Designing a minibinder for a Roseimaritima DUF1795 protein

The target is a DUF1795 domain-containing protein from Roseimaritima, or possibly one domain of it: MPATFDDFGVRFMYPDNWEVAERTASDDSVGVTIESPDGTFFSFNRYPDLASAAELMADVEAAMRSEYDELEVHVPQCDDAGEGELIRDLQFYYLDLLIVSRNLIIPDGNDLLLIQMQSENRDFEKNELVFAAMLKTLRDHLAESAPHRSETRLTADPRNAGGV

The starting design is a 72-residue minibinder: MSEESKKKRKRVFRDMRRFLTEMLEYLGLPELIEAVLEEVEREVNSMSEEEFEEFKKEFLKFMFKFRFFARQ

Computed backbone of the complex, before any changes:
Amino acid sequence: MPATFDDFGVRFMYPDNWEVAERTASDDSVGVTIESPDGTFFSFNRYPDLASAAELMADVEAAMRSEYDELEVHVPQCDDAGEGELIRDLQFYYLDLLIVSRNLIIPDGNDLLLIQMQSENRDFEKNELVFAAMLKTLRDHLAESAPHRSETRLTADPRNAGGV
Amino acid sequence: MSEESKKKRKRVFRDMRRFLTEMLEYLGLPELIEAVLEEVEREVNSMSEEEFEEFKKEFLKFMFKFRFFARQ
């Protein structure tokens, strides 16, 4: 049975044998990190009132490059980023292990969500479908939360809104 | 231990040394750096290959959690 995270305006489902490793709530950002038993992690951070996904991604890349001289940056081959989103894979060696950090930025109203999925490369490949499922549940919730801000005036009959 | 394994352990320890030095400086404990590094180096060089691979994974998890904590 999957577990559910639901806080800070973000909801997603994750494997019930993964655990909350860290929860952050500060003036600058809020977020959570969920960790698998093998040390793979999925995190998000919400940055309020931040408009430029490109600038946020550049900051992430600069911070990572300051730590790892041989950082490689790629756009994933199966790029699932939606409109207004940015995605980058950051790859580097640490402890003689190839580490993959997939960084996805999703706009949400006036905020930016930074999703980070990170692990040693073999564990990353093993968990790719799990990450995709987690992201799908996250995006589905964001889409449910957004319908009130747009073009709903063409809905003529509210009685049908409760249909399955 | 093979020459490839010795080279790997040197490279791995270099990465661990960099992080542990930064961590202890951040925590205000620079006087402990040399002693901690000597202990970790001894452990890295004495482990079996199985213990070493597990130690690397545990160290990686520890380092990621510390950096996440320190960003607060």

The site consists of target strands, neighbouring loops and the end of a helix. The binder's first and third helices meet around target Y94, L95 and D96, and the third continues across target F41 toward the acidic target residues E35 and E22. Every structure and outcome here is computed, and none has been checked by experiment. Each variant is built on the running best and compared with it, and residues belong to the binder unless marked as the target's.

K65, in the third helix, forms a salt bridge with target E35. What does K65G do?

Prediction: Computed binding goes down sharply, and the model finds no reliable placement for the binder. Glycine removes the charge and tends to loosen a helix, and either effect could be responsible.

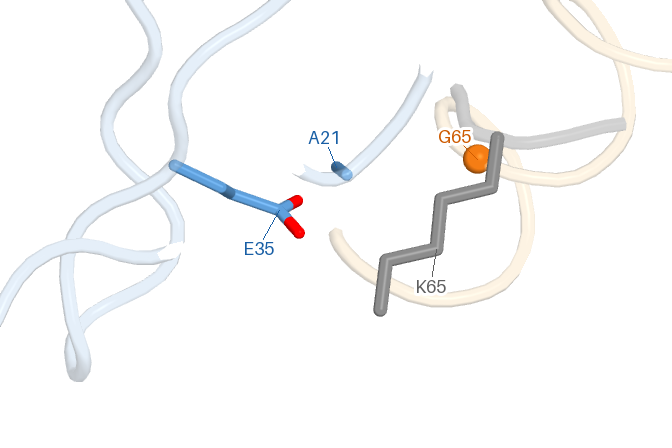
K65G near target A21 and E35, with the old side chain gray, the new one orange and target residues blue. The close-ups each come from a single predicted structure, whose polar contacts are dashed; the discussion ignores those that don't recur across predictions.

What if the same lysine facing target E35 becomes arginine, K65R?

Prediction: This variant is predicted to bind more tightly and becomes the running best. The salt bridge remains, and arginine's broad guanidinium group may meet the carboxylate more easily.

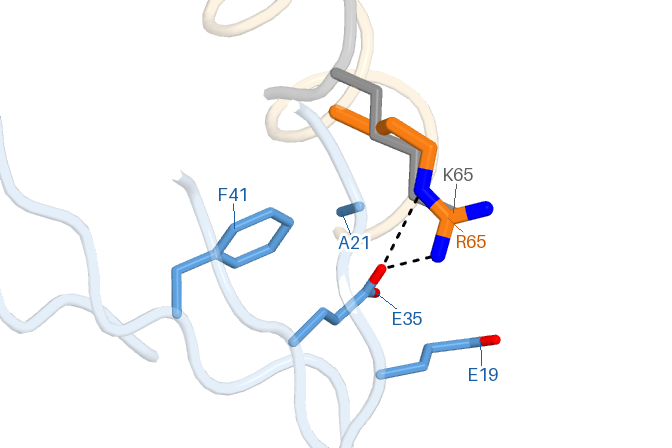
K65R with target E19, A21, E35 and F41.

Earlier in that helix, K57 pairs with target E120 and D123, while L60 rests against target Y94, L95 and I99. How does K57R+L60I fare?

Prediction: It is less likely to bind, by the model, and is set aside. R57 keeps target D123 but loses target E120 and approaches the positive target R122. I60 trades target I99 for target L97. Either repulsion or altered packing could explain the decline.

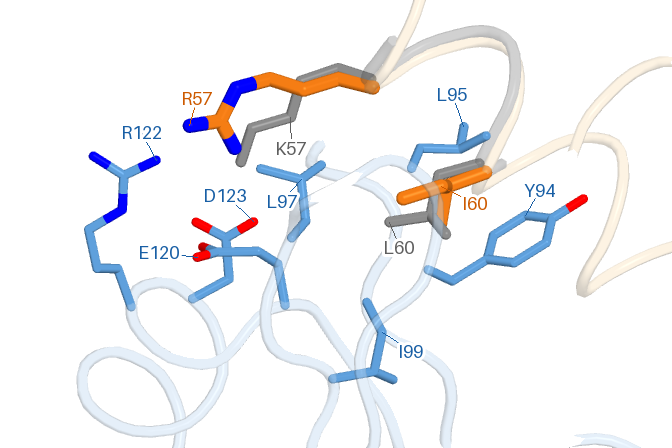
K57R+L60I with target Y94, L95, L97, I99, E120, R122 and D123.

K8, in the first helix, touches target D96. In the third, K61 touches target G39 and hydrogen-bonds to the backbone of target P37, while R71 has no steady partner. What follows from K8E+K61N+R71Y?

Prediction: Computed binding goes down. E8 puts a negative charge beside target D96, N61 hydrogen-bonds to target E35, and Y71 only grazes target E67. L60 also loses target L95. Removing positive charges near an acidic surface is a plausible cause, though no single substitution can be blamed.

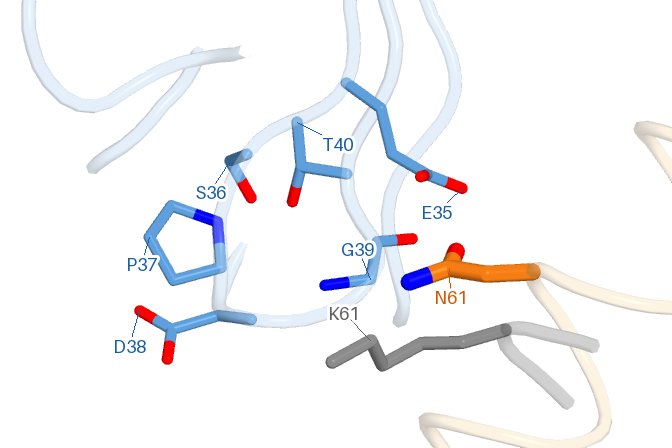
K61N beside the target stretch from E35 to T40.

K61 still lies by target P37 and G39, and R67, further along the helix, forms a salt bridge with target E67. What about K61R+R67H?

Prediction: The pair is predicted to bind more tightly, and both are carried forward. R61 forms a salt bridge with target E35 and hydrogen-bonds to the backbone of target S36 and P37, while H67 has no lasting contact. R65 now leans on target F41 too. These gains may outweigh the lost bridge, but the two substitutions cannot be separated here.

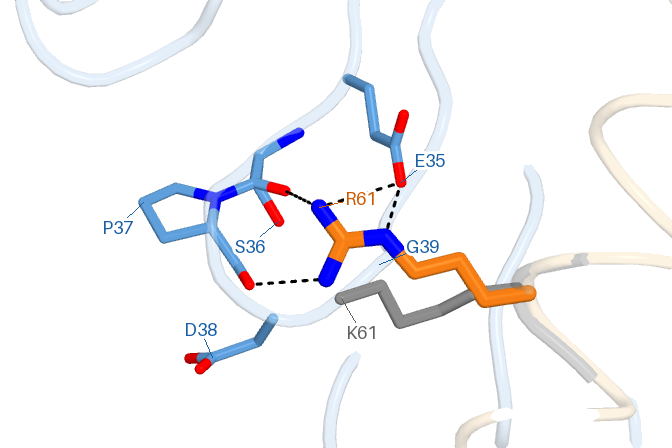
K61R with target E35, S36, P37 and G39.

L60 sits among target Y94, L95 and I99. How does the interface respond to L60S?

Prediction: The variant is far less likely to bind, by the model. Serine reaches only target Y94, and D15 loses a backbone hydrogen bond to that tyrosine. A small polar side chain probably leaves this hydrophobic patch underfilled.

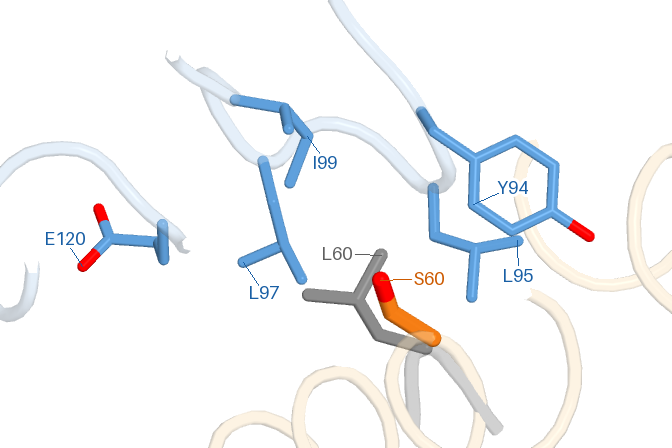
L60S with target Y94, L95, L97 and I99.

In the first helix, R11 pairs with target D96, and D15 contacts target Y94 and L95. In the third, F64 lies against target F41, I99, Q118 and S119. What comes of R11L+D15E+F64G?

Prediction: Computed binding falls steeply, with no dependable bound arrangement. The lost salt bridge, the longer acid and the missing aromatic ring could each contribute.

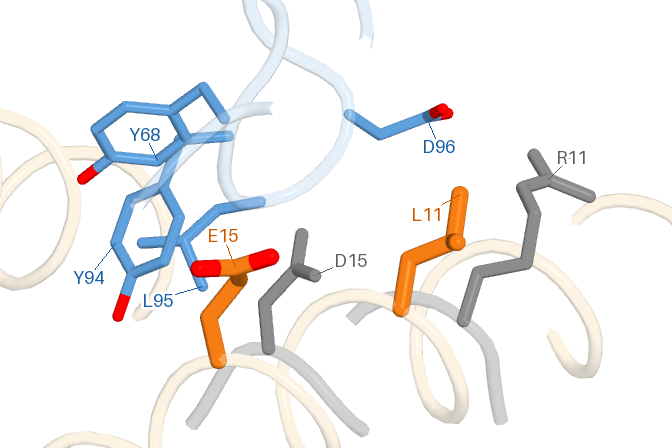
R11L and D15E laid onto the earlier pose, with target Y68, Y94, L95 and D96.

F69, near the end of the third helix, touches target A21 and E22. What does F69A bring?

Prediction: Computed binding goes up, giving a new running best. Alanine still touches target E22, and no new contact explains the gain. Perhaps a bulky ring is awkward at this partly charged spot.

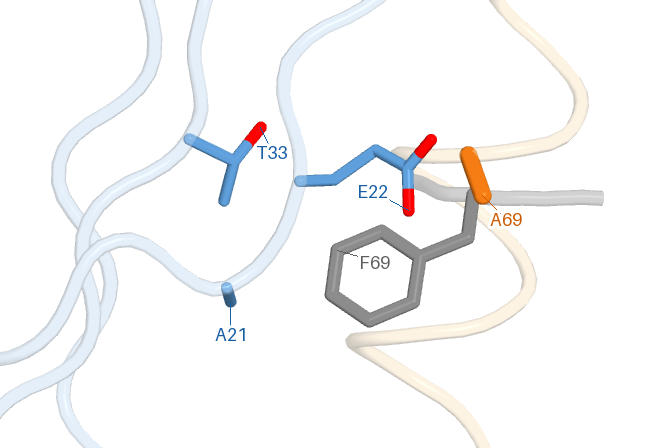
F69A with target A21, E22 and T33.

E43, in the second helix, has no steady target contact. In the third, K56 just brushes target L95 and M63 rests on target Y94. Where does E43L+K56R+M63S lead?

Prediction: It is more likely to bind, by the model, and all three are kept. R56 hydrogen-bonds to the backbone of target L95 and D96 and lies along target L95 and L97. S63 hydrogen-bonds to target Y94, which F64 now touches as well, while L43 makes no contact. A better grip around this loop seems the likely reason, though the credit cannot be divided.

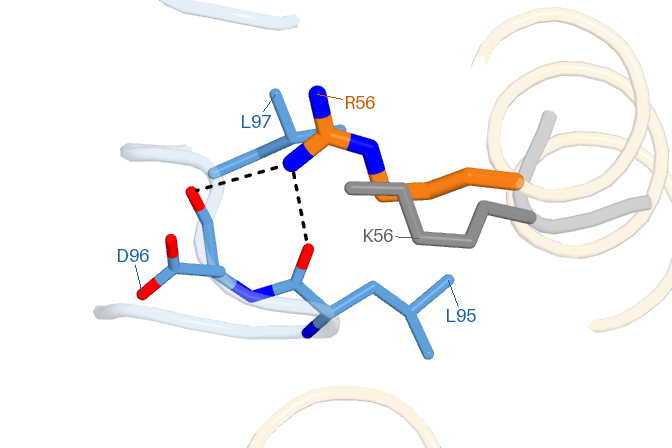
K56R with target L95, D96 and L97.

K7, E22 and E25, in the binder's first helix, have no steady partners in the running best. What is the effect of K7E+E22K+E25R?

Prediction: The variant is predicted to bind more weakly. K22 gains a salt bridge with target E67, the other two remain unengaged, and A69 loses target E22. The contacts do not clearly explain the decline, but they show that an added salt bridge guarantees nothing.

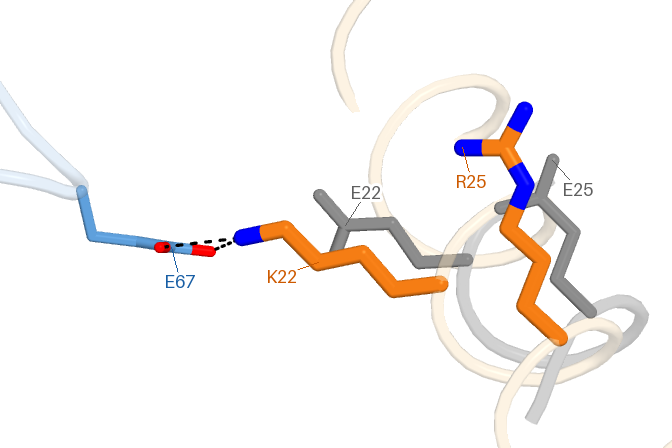
E22K and E25R with target E67.

F19, in the first helix, lightly touches target Y94. In the third, F59 presses on target L95 and H67 is unengaged. How does F19Y+F59L+H67E turn out?

Prediction: Binding is predicted to be much weaker, and the model cannot place the binder with confidence. The new glutamate may repel target E67, and changing the two phenylalanines may disturb packing.

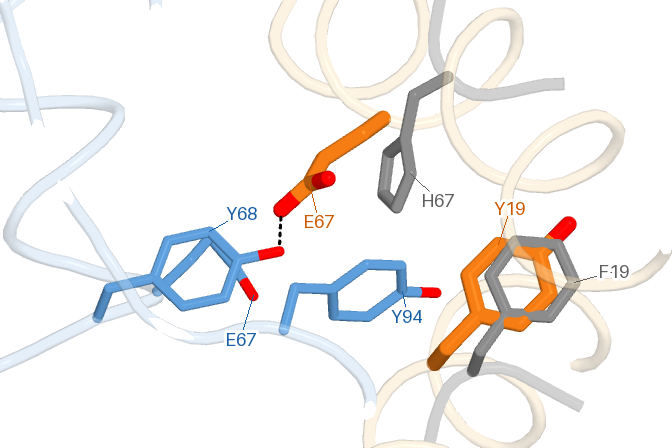
F19Y and H67E with target E67, Y68 and Y94.

F59 touches target L95, S63 hydrogen-bonds to target Y94, and R71 by now hydrogen-bonds to target S43 and Q116. What happens with F59Y+S63G+R71E?

Prediction: Computed binding drops a long way, leaving no trustworthy complex to inspect. Glycine removes a hydroxyl, glutamate cannot donate arginine's hydrogen bonds, and tyrosine adds polarity near a leucine. Any of these might matter.

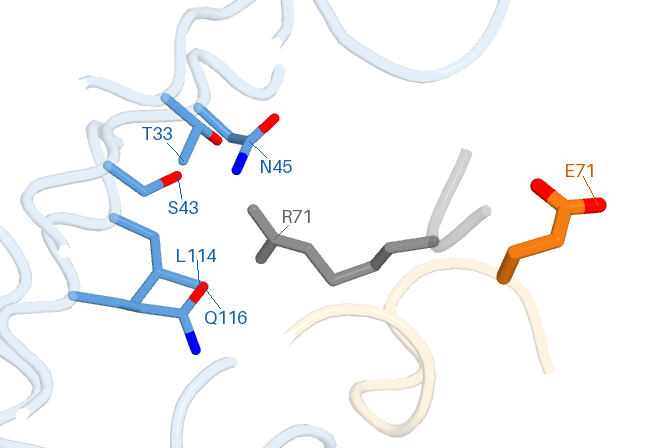
R71E laid onto the earlier pose, with target T33, S43, N45 and Q116.

R61 pairs with target E35 and contacts target P37 and G39. What does R61Q do on its own?

Prediction: The design becomes far less likely to bind, by the model, which settles on no convincing pose. Glutamine can still donate hydrogen bonds, so the missing positive charge is the likelier problem.

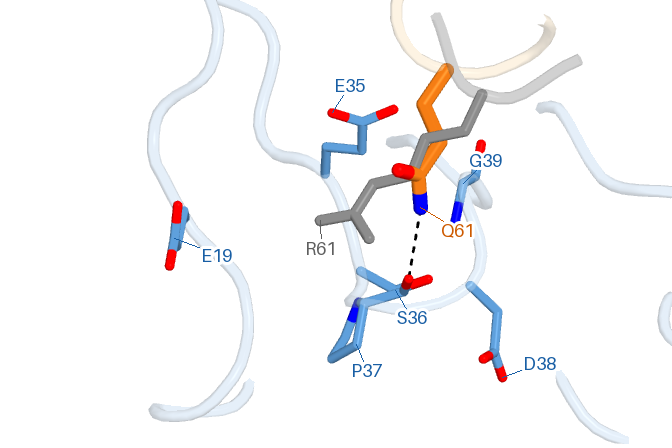
R61Q with target E19, E35, P37, D38 and G39.

Neither R17, in the first helix, nor S48, in a loop, steadily touches the target. What should we expect of R17K+S48P?

Prediction: Computed binding goes down greatly. Both positions stay out of contact, yet F68 loses target T33 and S43, while R71 gains a salt bridge with target E67. Proline might reshape the loop and shift the third helix, although the contacts do not establish that.

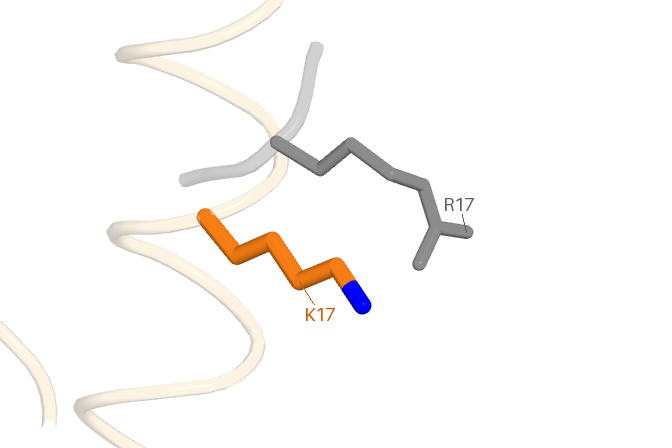
R17K, with no target residue near enough to be drawn.

S63 hydrogen-bonds to target Y94, and the terminal Q72 touches target T24. How does S63D+Q72N compare?

Prediction: It is predicted to bind far more weakly. D63 keeps the hydrogen bond, but N72 has no partner, F64 loses target Y94 and F68 loses target S43, even as H67 gains target E67. A charge beside the hydrophobic patch may be costly, though the terminal change could also contribute.

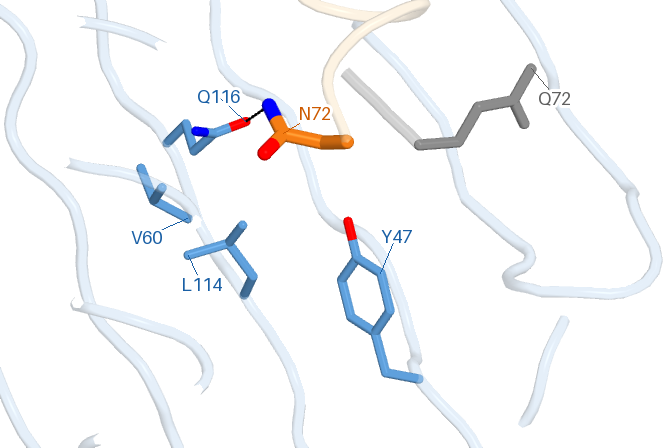
Q72N, with the old binder laid onto the new pose and target Y47, V60, L114 and Q116 drawn.

Consider again R61, with its salt bridge to target E35 and contacts at target P37 and G39. What does R61K change?

Prediction: Computed binding is about the same, and the running best keeps arginine. Lysine touches only target G39. Set beside the glutamine result, this suggests that positive charge here matters more than arginine's particular bonds.

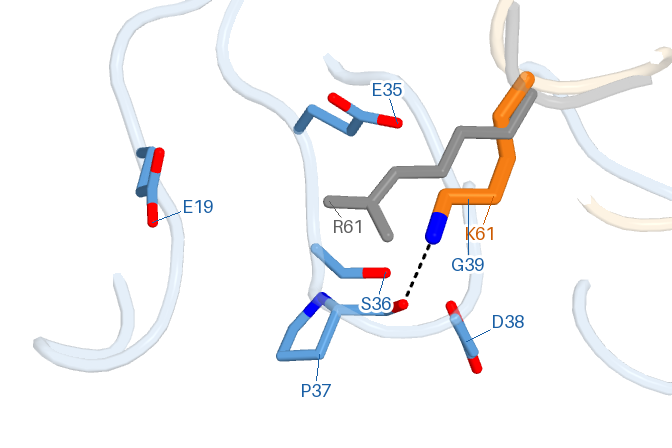
R61K with target E19, E35, P37, D38 and G39.

R65 pairs with target E35 and lies against target A21 and F41. What about R65T?

Prediction: Much weaker binding is predicted. Threonine touches target A21 and hydrogen-bonds to target E35, but no longer reaches target F41, and F68 loses target T33 and S43. Together with the glycine and lysine results, this points to a need for a long, positive side chain.

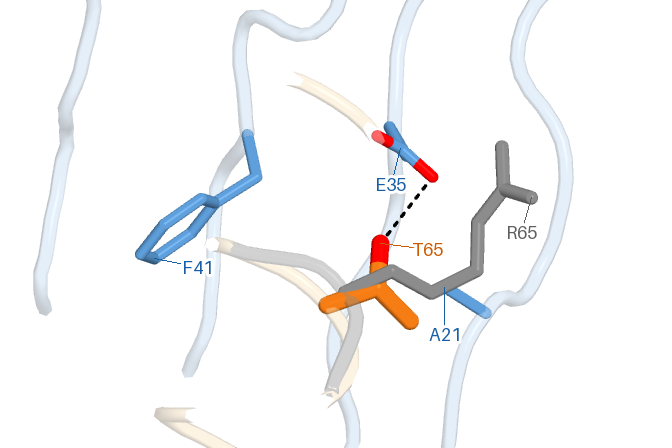
R65T with target A21, E35 and F41.

L60 remains against target Y94, L95 and I99. How does L60D fare?

Prediction: Computed binding plunges, and no reliable pose emerges. Burying a carboxylate among these side chains is probably expensive, which agrees with the serine result in favouring hydrophobic bulk.

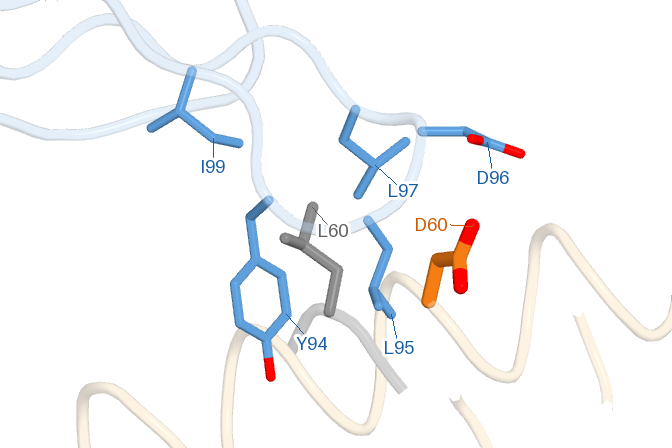
L60D with target Y94, L95, D96, L97 and I99.

K8 touches target D96, and H67 has no steady partner. What does K8F+H67R do?

Prediction: The variant is predicted to bind more tightly and becomes the running best. F8 lies against target D96, R67 restores the salt bridge with target E67 and touches target V164, and R18 gains a salt bridge with target D69. The added charge pairs may help, but neither substitution is tested alone, and an earlier variant improved while giving up R67.

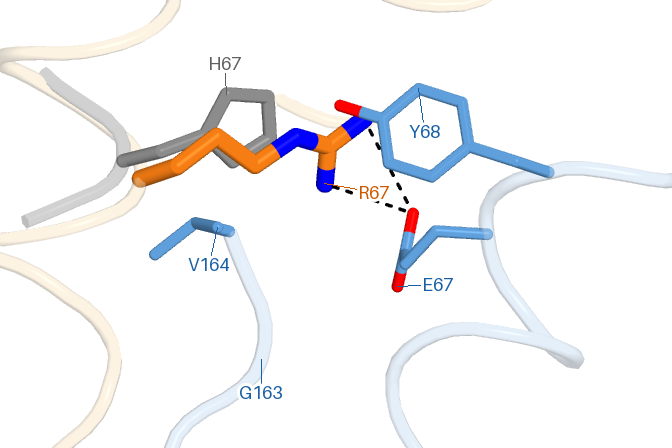
H67R with target E67, Y68, G163 and V164.

The overall best design carries K8F+E43L+K56R+K61R+M63S+K65R+F69A and is predicted to bind far more tightly than the start, with a confidently modelled interface. Its sequence is: MSEESKKFRKRVFRDMRRFLTEMLEYLGLPELIEAVLEEVERLVNSMSEEEFEEFRKEFLRFSFRFRFAARQ

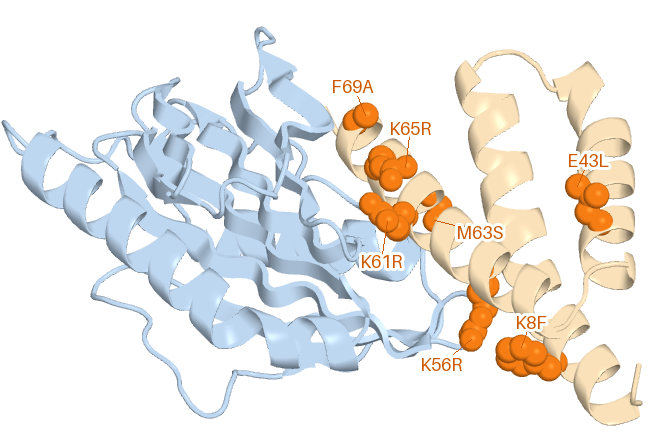
The whole final complex, with the target pale blue, the binder pale orange and side chains that differ from the start as orange spheres.

What, then, does this target want? The predictions favour a hydrophobic centre on the third helix, with F59 against target L95, leucine at 60 among target Y94, L95 and I99, and the rings of F64 and F68 over the strands around target F41. The first helix supports this with V12, D15 and M16 at target L95, and R11 at target D96. Alanine is preferred to phenylalanine at 69. S63 and R56 add hydrogen bonds at target Y94 and L95, though their benefit is seen only within a group of substitutions.

Around that centre, the predictions favour long, positive side chains facing target E35: arginine at 65, and arginine or lysine at 61. R18, R67 and R71 supply further polar contacts whose separate value is untested. The changes to avoid are small polar or acidic residues at 60, neutral residues in place of the charges at 61 and 65 and, on the less certain evidence of combined substitutions, new acids or glycines on the binding face and proline in the loop at 48.